# How mutations in a nanobody change its predicted fit to a DUF2019 domain-containing protein

The target is a DUF2019 domain-containing protein from Eubacteriales.

Target sequence: MEQVQRLIEEFITACMRLQESEEAGDYKTTNLQYDKLKKIRANLRTIGKHAFEEIIPLISNENIYVRYNAAFSIIPIEPEKARNTLNEIANSRGIIAFTSKMTLQEWDNGNLKFD

Starting nanobody, numbered sequentially along the chain: EVQLVESGGGLVQAGGSLRLSCVASGITFTNYATAWYRQPPGNERDWVATIGDDPPHYADSVKGRFTVSRDNAKNTLYLQMNSLEPEDTATYYCWDFLNNIWGQGTLVTVSS

Co-folded model of the target and the binder:
Amino acid sequence: MEQVQRLIEEFITACMRLQESEEAGDYKTTNLQYDKLKKIRANLRTIGKHAFEEIIPLISNENIYVRYNAAFSIIPIEPEKARNTLNEIANSRGIIAFTSKMTLQEWDNGNLKFD
Amino acid sequence: EVQLVESGGGLVQAGGSLRLSCVASGITFTNYATAWYRQPPGNERDWVATIGDDPPHYADSVKGRFTVSRDNAKNTLYLQMNSLEPEDTATYYCWDFLNNIWGQGTLVTVSS
């Protein structure tokens, strides 16, 4: 529980830093945060399914980057919730809306794979 | 450190050709989706082409003129751009859907 809560807090923090760096055009920091999110997902999977499922509530977070990354992460376990969230983000503005559109496009084409 | 580096951009006359490269380091390209996007000056980013498990697919505006390919041994994604038009002027980016990373971009300018 403490380890899982810490990882979820790190997930949120990484998403907020991702938003800052992407909006500032800092592609190196942006990529670092995406890599950190991948590692957090892997750590949660290693702990267990119950730990990974703690990402699901984050699709309702007030921060759009938290919602995007949570929705992306839960595609394999909650595909309907993920799709609904990705669609909402895709109808918004900015780079994250574009990223969400492309995620949906490649998901529909069968091109997304998950660790 | 994980990064994608685009190269091959430049100034070219309409009707000309360029080949863009995107070299990955710190990750390995796989059969997962990898894509080219572009951002025309003062405009939103547009999708160009994607390659993954299925045959490559393209935006209508570039179909027949652009070819995407991937050389997994060289960890490199390519975009062959032929019959370039001024409307193709943009910064071109690569994206890897498995790792969720972008490249820095390479500028292509097509003069009339």
């Amino acid at each position: 529980m403490e380890q899982v809560q810490r990882l979820i807090e790190e997930f949120i923090t990484a998403c907020m830093r991702l938003q800052e760096s992407e909006e500032a055009g800092d592609y190196k920091t942006t990529n670092l945060q995406y890599d950190k999110l991948k590692k957090i997902r892997a750590n949660l999977r290693t702990i267990g399914k119950h730990a990974f499922e703690e990402i699901i509530p984050l699709i309702s977070n007030e921060n759009i980057y938290v919602r995007y990354n949570a929705a992306f992460s839960i595609i394999p376990i909650e595909p309907e919730k993920a799709r609904n969230t990705l669609n909402e983000i895709a109808n918004s503005r900015g780079i994250i809306a574009f990223t969400s559109k492309m995620t949906l496009q490649e998901w529909d084409n069968g091109n997304l794979k998950f660790d | 450190e994980v990064q994608l580096v685009e190269s091959g951009g430049g100034l070219v006359q309409a009707g000309g050709s360029l080949r863009l490269s995107c070299v990955a380091s710190g990750i390995t390209f796989t059969n997962y989706a990898t894509a080219w996007y572009r951002q025309p000056p003062g405009n939103e980013r547009d999708w160009v082409a994607t390659i993954g498990d299925d045959p490559p697919h393209y935006a209508d505006s570039v179909k027949g003129r652009f070819t995407v390919s991937r050389d997994n041994a060289k960890n490199t994604l390519y975009l062959q751009m032929n019959s370039l038009e001024p409307e193709d002027t943009a910064t071109y980016y690569c994206w890897d859907f498995l790792n969720n990373i972008w490249g820095q971009g390479t500028l292509v300018t097509v003069s009339s």

Everything said here about structure or binding comes from computational prediction; none of it has been measured.

## 1. Ala33Glu and Phe97Glu

Per the model, Ala33Glu together with Phe97Glu probably impairs recognition of the target. In the reference, Ala33 in CDR1 sits against the target's Asn111 and shares a backbone-to-backbone hydrogen bond with it. Phe97 in CDR3 covers the target's Met102, Glu106 and Leu112. The mutant gives no pose reliable enough to read new contacts from. A likely factor is that Glu97 swaps a greasy ring for a negative charge close to the target's own Glu106, but the two mutations can't be separated here. The starting design remains the reference.

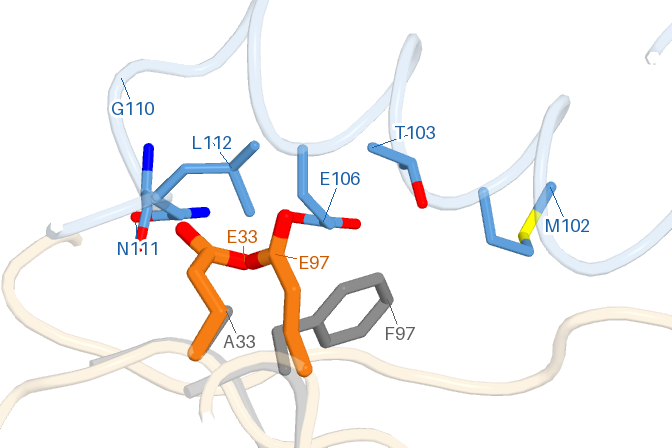
Ala33Glu and Phe97Glu laid onto the earlier design's pose, with old side chains in gray, new ones in orange and target residues including Met102, Glu106, Asn111 and Leu112 in blue. The close-ups each come from a single predicted structure, whose polar contacts are dashed; a bond that most other predictions lack is treated as absent in the text.

## 2. Gly52Ala and Asp53Ala

Predicted affinity class for Gly52Ala plus Asp53Ala: unaltered. Both positions are in CDR2. Asp53 starts with a salt bridge to the target's Lys113, and Ala53 has no lasting contact at all. Next door, Gly52 only grazes the target's Asn111, while Ala52 packs against it. In CDR3, Asn100 also loses its contact with the target's Phe72. The new packing at 52 may make up for the missing salt bridge, though the pair doesn't prove it. The reference stays as it was.

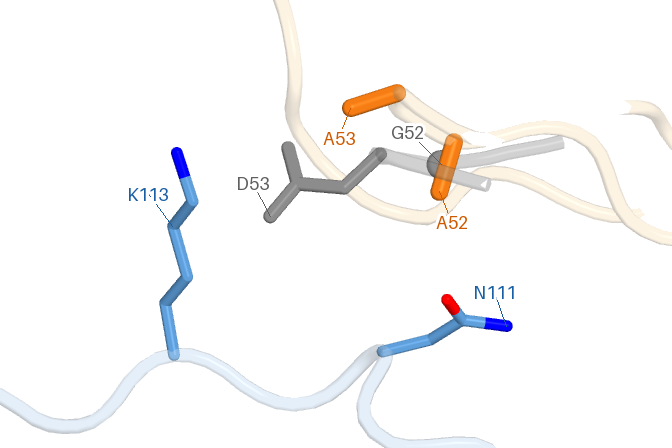
Gly52Ala and Asp53Ala beside the target's Asn111 and Lys113.

## 3. Thr50Ile, Leu98Arg and Ile101Asp

Relative to the running best, the Thr50Ile, Leu98Arg and Ile101Asp mutant seems to disfavor complex formation with the target, as far as the prediction goes. Thr50 in CDR2 hydrogen-bonds to the target's Glu106. In CDR3, Leu98 lies at the edge of the target's Lys113 and Ile101 packs on the target's Asn31. No trustworthy pose comes back for the mutant. One plausible contributor is Leu98Arg, which brings a positive charge towards a lysine, but any of the three could be responsible. The reference is unchanged.

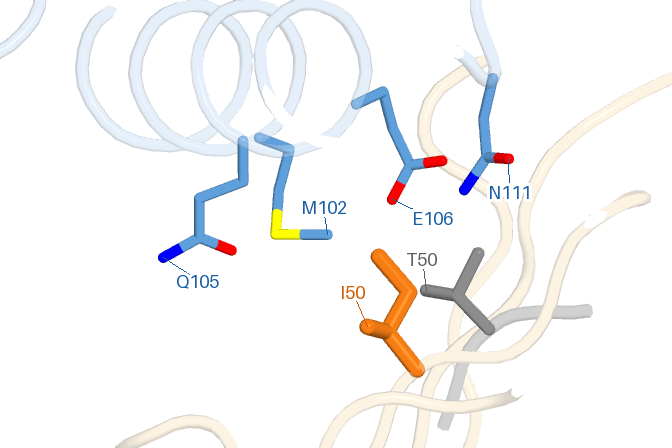
Thr50Ile near the target's Met102, Gln105, Glu106 and Asn111.

## 4. Tyr32Asn and His57Asn

In our computational screen, Tyr32Asn combined with His57Asn was predicted to leave binding unchanged. Tyr32 in CDR1 rests on the target's Lys113, and the smaller Asn32 still does. His57 in CDR2 hydrogen-bonds to the target's Glu106 and Asn109, whereas Asn57 merely skims Asn109. That suggests the histidine's hydrogen bonds contribute little to the predicted binding. The mutant isn't carried forward.

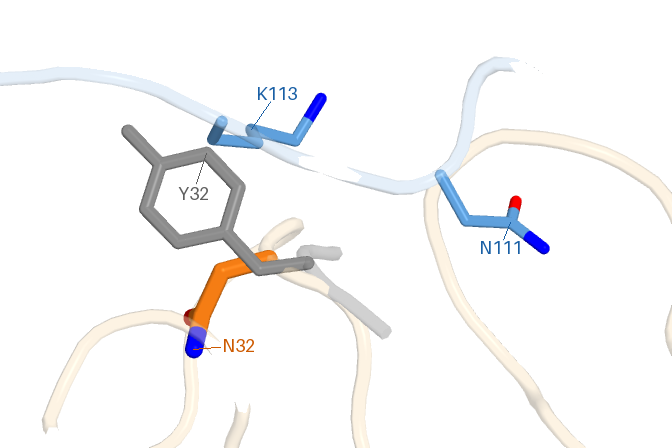
Tyr32Asn beside the target's Asn111 and Lys113.

## 5. Asp53Gln and Trp95Glu

Per the model, Asp53Gln with Trp95Glu probably leaves recognition of the target intact. The contacts alone wouldn't lead you to expect that. Gln53 in CDR2 gives up the salt bridge to the target's Lys113 and just grazes Asn111. Trp95 in CDR3 packs on the target's Tyr34 and Thr99, and Glu95 keeps no steady contact. Asn100 loses Phe72 as well. Nothing visible in the interface pays for these losses, so the result is unexplained. The reference stays put.

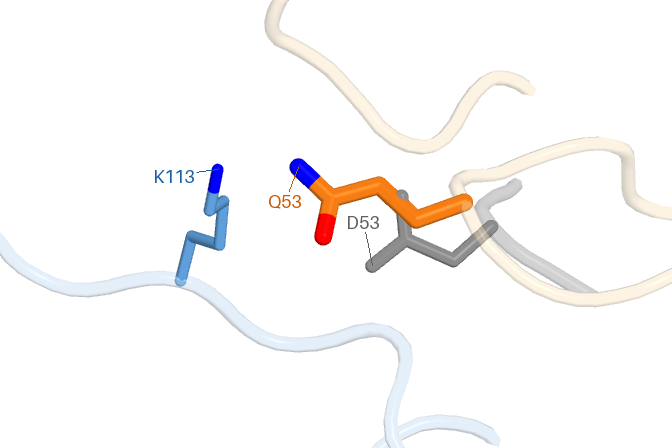
Asp53Gln beside the target's Lys113.

## 6. Phe97Leu and Asn100Gln

Predicted affinity class for Phe97Leu plus Asn100Gln: improved. Both mutations are in CDR3. Leu97 is smaller than Phe97 and lets go of the target's Met102, but it still packs on Glu106 and Leu112. Gln100 keeps Asn100's packing on the target's Tyr34 and Phe72 and adds a hydrogen bond to Tyr68. Trp95 now reaches Met102, while Asp53 loses its salt bridge to Lys113. The longer amide at 100 may be what helps, but the pair was made together, so neither mutation can claim the gain. This mutant becomes the reference, with Leu97 and Gln100 carried forward.

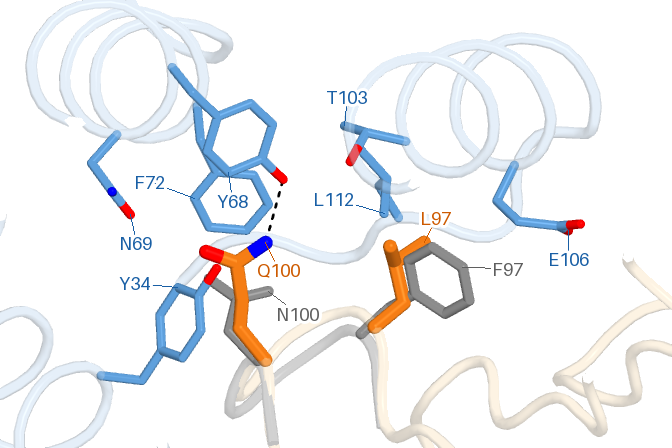
Phe97Leu and Asn100Gln among target residues including Tyr34, Tyr68, Phe72, Glu106 and Leu112.

## 7. Ala33Tyr

Relative to the running best, Ala33Tyr seems to disfavor complex formation with the target, by prediction. Yet Tyr33 makes plenty of contacts of its own: it packs on the target's Met102, Gln105 and Glu106 and hydrogen-bonds to Asn109, where Ala33 touched only Asn111. The catch is that the whole pose shifts. Framework residue Arg45 loses the target's Phe98, and Trp47 loses Met102 and Gln105. Trp102 does pick up Glu22. The likely problem is size, with the large ring pushing the nanobody out of a better arrangement. Ala33 stays in the reference.

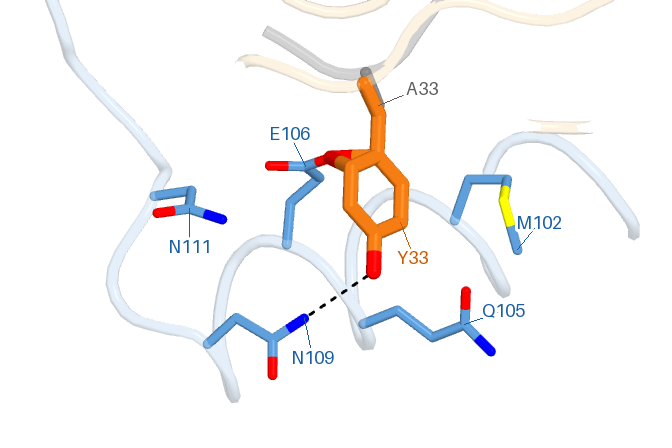
Ala33Tyr, with the old binder laid onto the new pose, near the target's Met102, Gln105, Glu106, Asn109 and Asn111.

## 8. Asn31Thr and Leu97Arg

In our computational screen, Asn31Thr with Leu97Arg was predicted to weaken binding by a large margin. The binder's Asn31, in CDR1, has no steady contact with the target to lose. Leu97 in CDR3 does, packing on the target's Glu106 and Leu112. The mutant has no dependable pose. Arg97 could in principle pair with Glu106, but it would also set a charged group against Leu112, which probably hurts. The two mutations weren't tested apart, and the reference is kept.

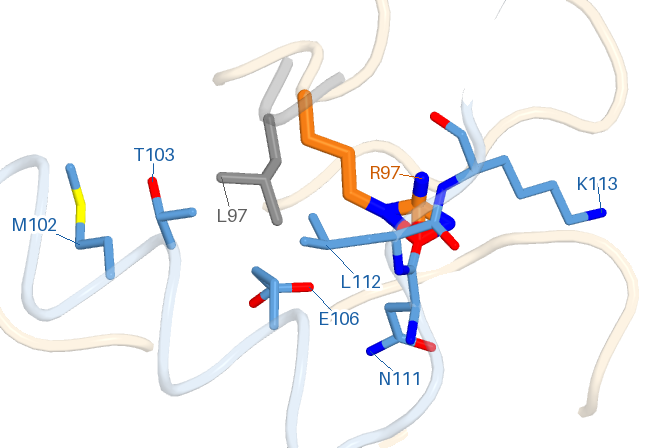
Leu97Arg near target residues including Met102, Glu106, Leu112 and Lys113.

## 9. Ala33Leu

Per the model, Ala33Leu probably impairs recognition of the target, and badly. This is a lone mutation in CDR1, so the drop belongs to it. Ala33 packs on the target's Asn111; with Leu33 the model no longer settles on a believable pose. As with tyrosine here, the extra bulk is the probable cause, since leucine is no more polar than alanine. Ala33 remains in the reference.

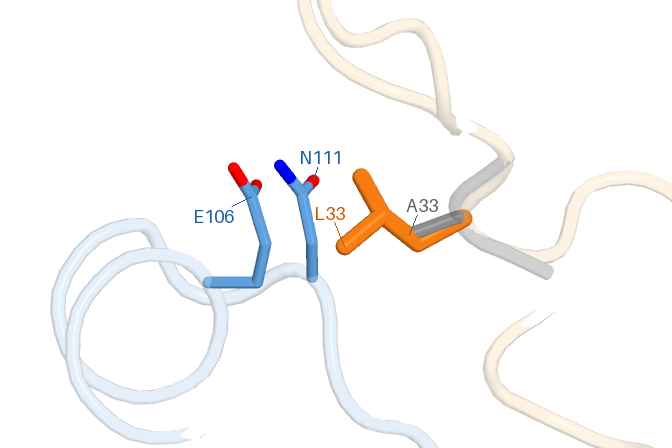
Ala33Leu laid onto the earlier design's pose, near the target's Glu106 and Asn111.

## 10. His57Ile, Leu97Ser and Asn99Phe

Predicted affinity class for His57Ile, Leu97Ser and Asn99Phe together: severely compromised. In the reference, His57 in CDR2 hydrogen-bonds to the target's Glu106 and Asn109. In CDR3, Leu97 packs on Glu106 and Leu112, and Asn99 hydrogen-bonds to Lys38. The mutant's pose is too uncertain to interpret. Ser97 is small and polar and would probably cover Leu112 poorly, though the other mutations may share the blame. The reference holds.

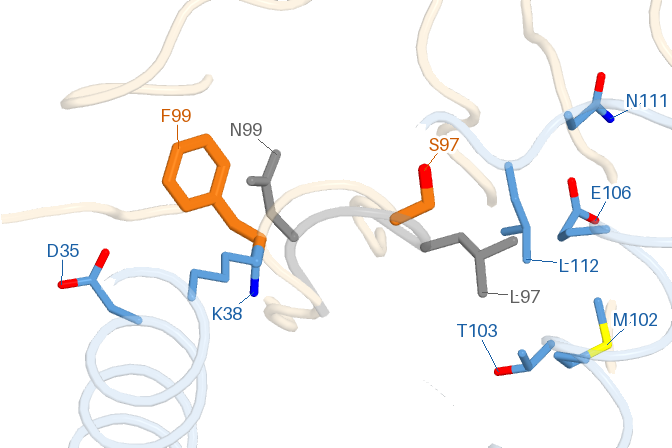
Leu97Ser and Asn99Phe near target residues including Lys38, Met102, Glu106 and Leu112.

## 11. Leu97Asp, Leu98Val and Asn99Arg

Relative to the running best, the Leu97Asp, Leu98Val and Asn99Arg mutant seems to strongly disfavor complex formation with the target, again as a prediction. All three mutations fall in CDR3. Leu97 packs on the target's Glu106 and Leu112, Leu98 sits at the fringe of Lys113, and Asn99 hydrogen-bonds to Lys38. Again there is no pose worth reading. Asp97 would face Glu106 with a like charge, a probable penalty, but the mutant can't show which mutation costs most. The reference doesn't move.

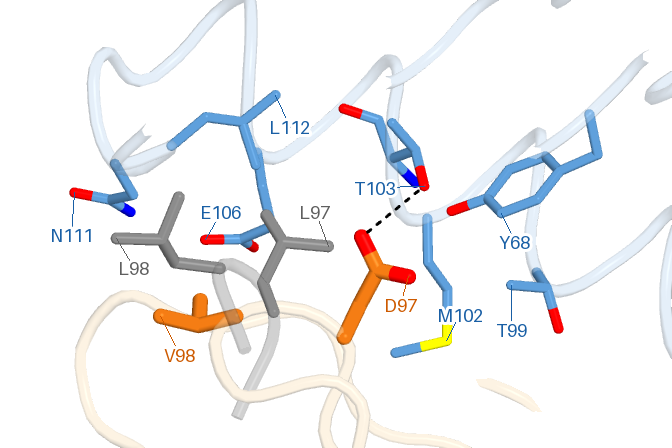
Leu97Asp and Leu98Val near target residues including Thr99, Met102, Glu106 and Leu112.

## 12. Gly52Pro

In our computational screen, Gly52Pro was predicted to weaken binding. Gly52 in CDR2 just grazes the target's Asn111, and Pro52 just grazes Glu106, so little changes at the site itself. The effects show up elsewhere: Ala33 moves from Asn111 to Glu106, and Gln100 loses its hydrogen bond to Tyr68. Proline is much more rigid than glycine, so the loop probably can't settle as before. Gly52 stays in the reference.

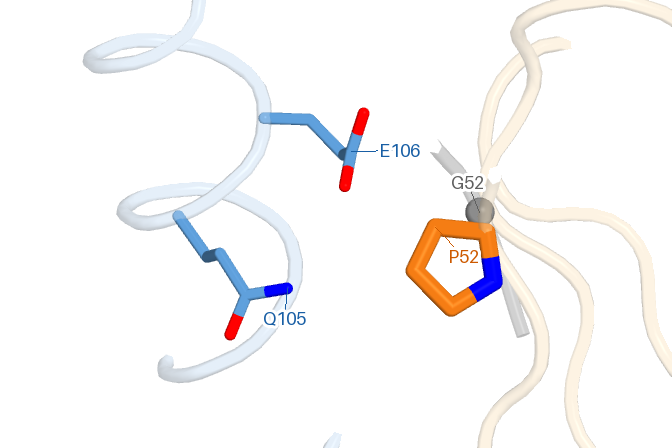
Gly52Pro, with the old binder laid onto the new pose, near the target's Gln105 and Glu106.

## 13. Asp54Gly

Per the model, Asp54Gly probably impairs recognition of the target. Asp54 in CDR2 is marginal to the interface, grazing the target's Asn109, and Gly54 grazes Asn111 instead. In CDR3, Gln100 trades its hydrogen bond to the target's Tyr68 for one to Arg41. These contacts don't clearly explain the drop. The reference keeps Asp54.

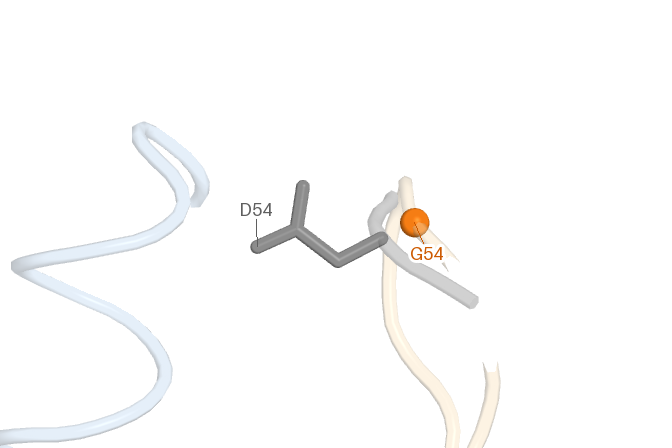
Asp54Gly, with the old binder laid onto the new pose and no target residue close enough to be drawn.

## 14. His57Asn

Predicted affinity class for His57Asn: unaltered. Here the CDR2 mutation is tested alone. His57 hydrogen-bonds to the target's Glu106 and Asn109, and Asn57 has no steady contact. The pose shifts, and other contacts are traded: Ala33 leaves Asn111 and makes a backbone hydrogen bond to Glu106, while Arg45 loses Phe98 and Trp47 loses Met102. The new contacts probably balance the lost ones. With no gain, the mutant isn't adopted.

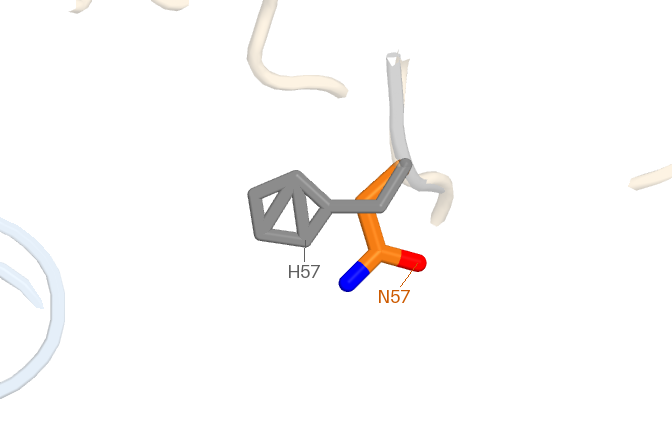
His57Asn, with the old binder laid onto the new pose and no target residue close enough to be drawn.

## 15. Gln100Lys

Relative to the running best, Gln100Lys seems to strongly favor complex formation with the target, according to the prediction. This single CDR3 mutation gives up Gln100's hydrogen bond to the target's Tyr68 and its packing on Phe72. Lys100 packs on Tyr34 and Tyr68 instead. The pose shifts, and Tyr32 in CDR1 gains Glu106, Asn111 and Leu112, while Arg45 and Trp47 lose framework contacts with Phe98 and Met102. Lysine's long hydrocarbon stretch suits packing on tyrosine rings, which may be part of the reason. Lys100 joins Leu97 in the new reference.

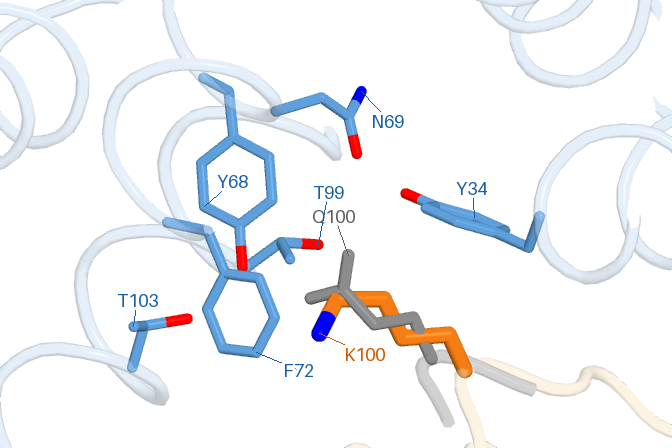
Gln100Lys near target residues including Tyr34, Tyr68, Phe72 and Thr99.

## 16. Gly52Arg

In our computational screen, Gly52Arg was predicted to weaken binding by a large margin. On paper it looks attractive: Gly52 in CDR2 has no steady contact in this reference, and Arg52 forms a salt bridge with the target's Glu106. But Tyr32 loses its packing on Glu106 and Leu112, and Ala35 loses Met102. The long arginine probably displaces more than its salt bridge repays. The reference keeps Gly52.

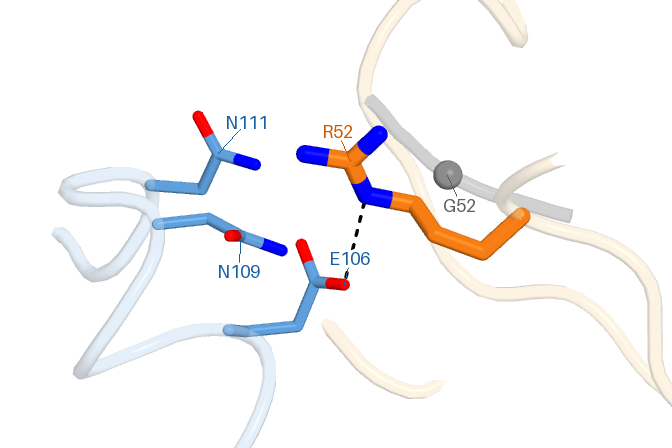
Gly52Arg near the target's Glu106, Asn109 and Asn111.

## 17. Gly52Arg, Leu97Phe and Leu98Asp

Per the model, Gly52Arg with Leu97Phe and Leu98Asp probably enhances recognition of the target. Arg52 in CDR2 again pairs with the target's Glu106, and its side chain now also hydrogen-bonds to the backbone of Asn111, despite lying near the like-charged Lys113. In CDR3, Phe97 packs on Met102, Thr103, Glu106 and Leu112, a broader footing than Leu97 had, and Asp98 packs on Lys113. Tyr32 loses Glu106, Asn111 and Leu112. Asp98's negative charge may help offset the positive charge crowding Lys113. Since Gly52Arg did poorly alone, its companions evidently matter, but which one matters more is unknown. All three mutations enter the reference.

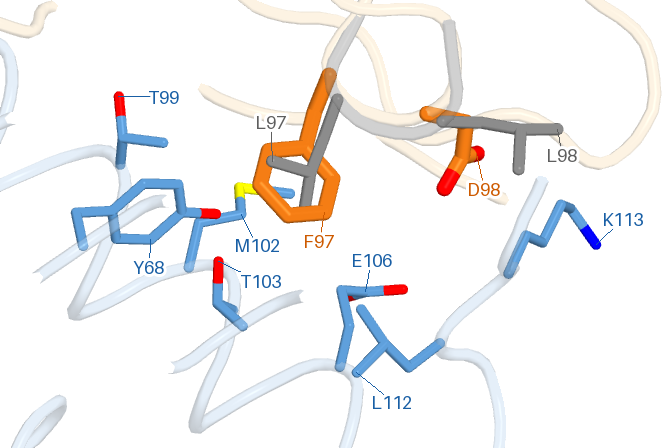
Leu97Phe and Leu98Asp near target residues including Met102, Glu106, Leu112 and Lys113.

## The best design overall

The last mutant is the best of the series, predicted to bind far better than the starting design. It differs from the start by Gly52Arg, Leu98Asp and Asn100Lys; position 97 has returned to phenylalanine.

Final sequence: EVQLVESGGGLVQAGGSLRLSCVASGITFTNYATAWYRQPPGNERDWVATIRDDPPHYADSVKGRFTVSRDNAKNTLYLQMNSLEPEDTATYYCWDFDNKIWGQGTLVTVSS

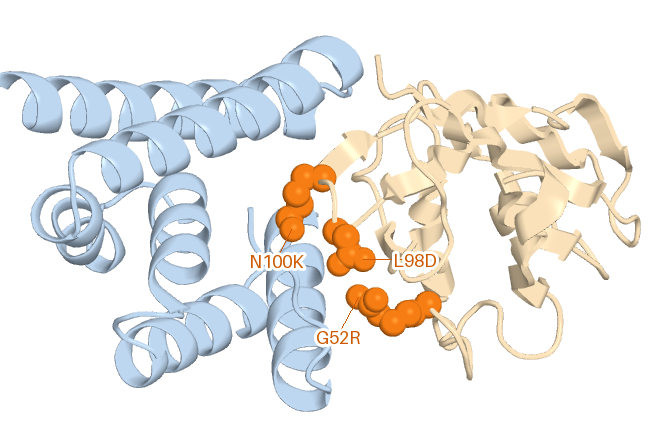
The whole final complex, with the target in pale blue, the binder in pale orange and the side chains that differ from the start as orange spheres.

## What this target wants from a binder

The predictions favor a large greasy side chain at position 97, set against the target's Met102, Glu106 and Leu112. Phenylalanine and leucine both appear in successful designs, while every mutant with a charged or small polar residue there loses, though always alongside other mutations.

Position 100 favors lysine, packed on the target's tyrosines; this is the clearest single gain. Position 33 should stay small, since tyrosine and leucine each do worse alone. Position 52 depends on its surroundings: proline or arginine alone hurts, yet arginine works alongside Phe97 and Asp98. An acid at 98 looks reasonable near Lys113, but it was never tested by itself.

Asp54 is worth keeping, for reasons the contacts don't show. Asn99 is probably best left alone too, although its replacements were only tried in combinations. His57 appears replaceable by asparagine, and the salt bridge from Asp53 seems dispensable. Above all, avoid judging a mutation by its own new contact: Tyr33 and the lone Arg52 both gain contacts and still lose ground in the predictions.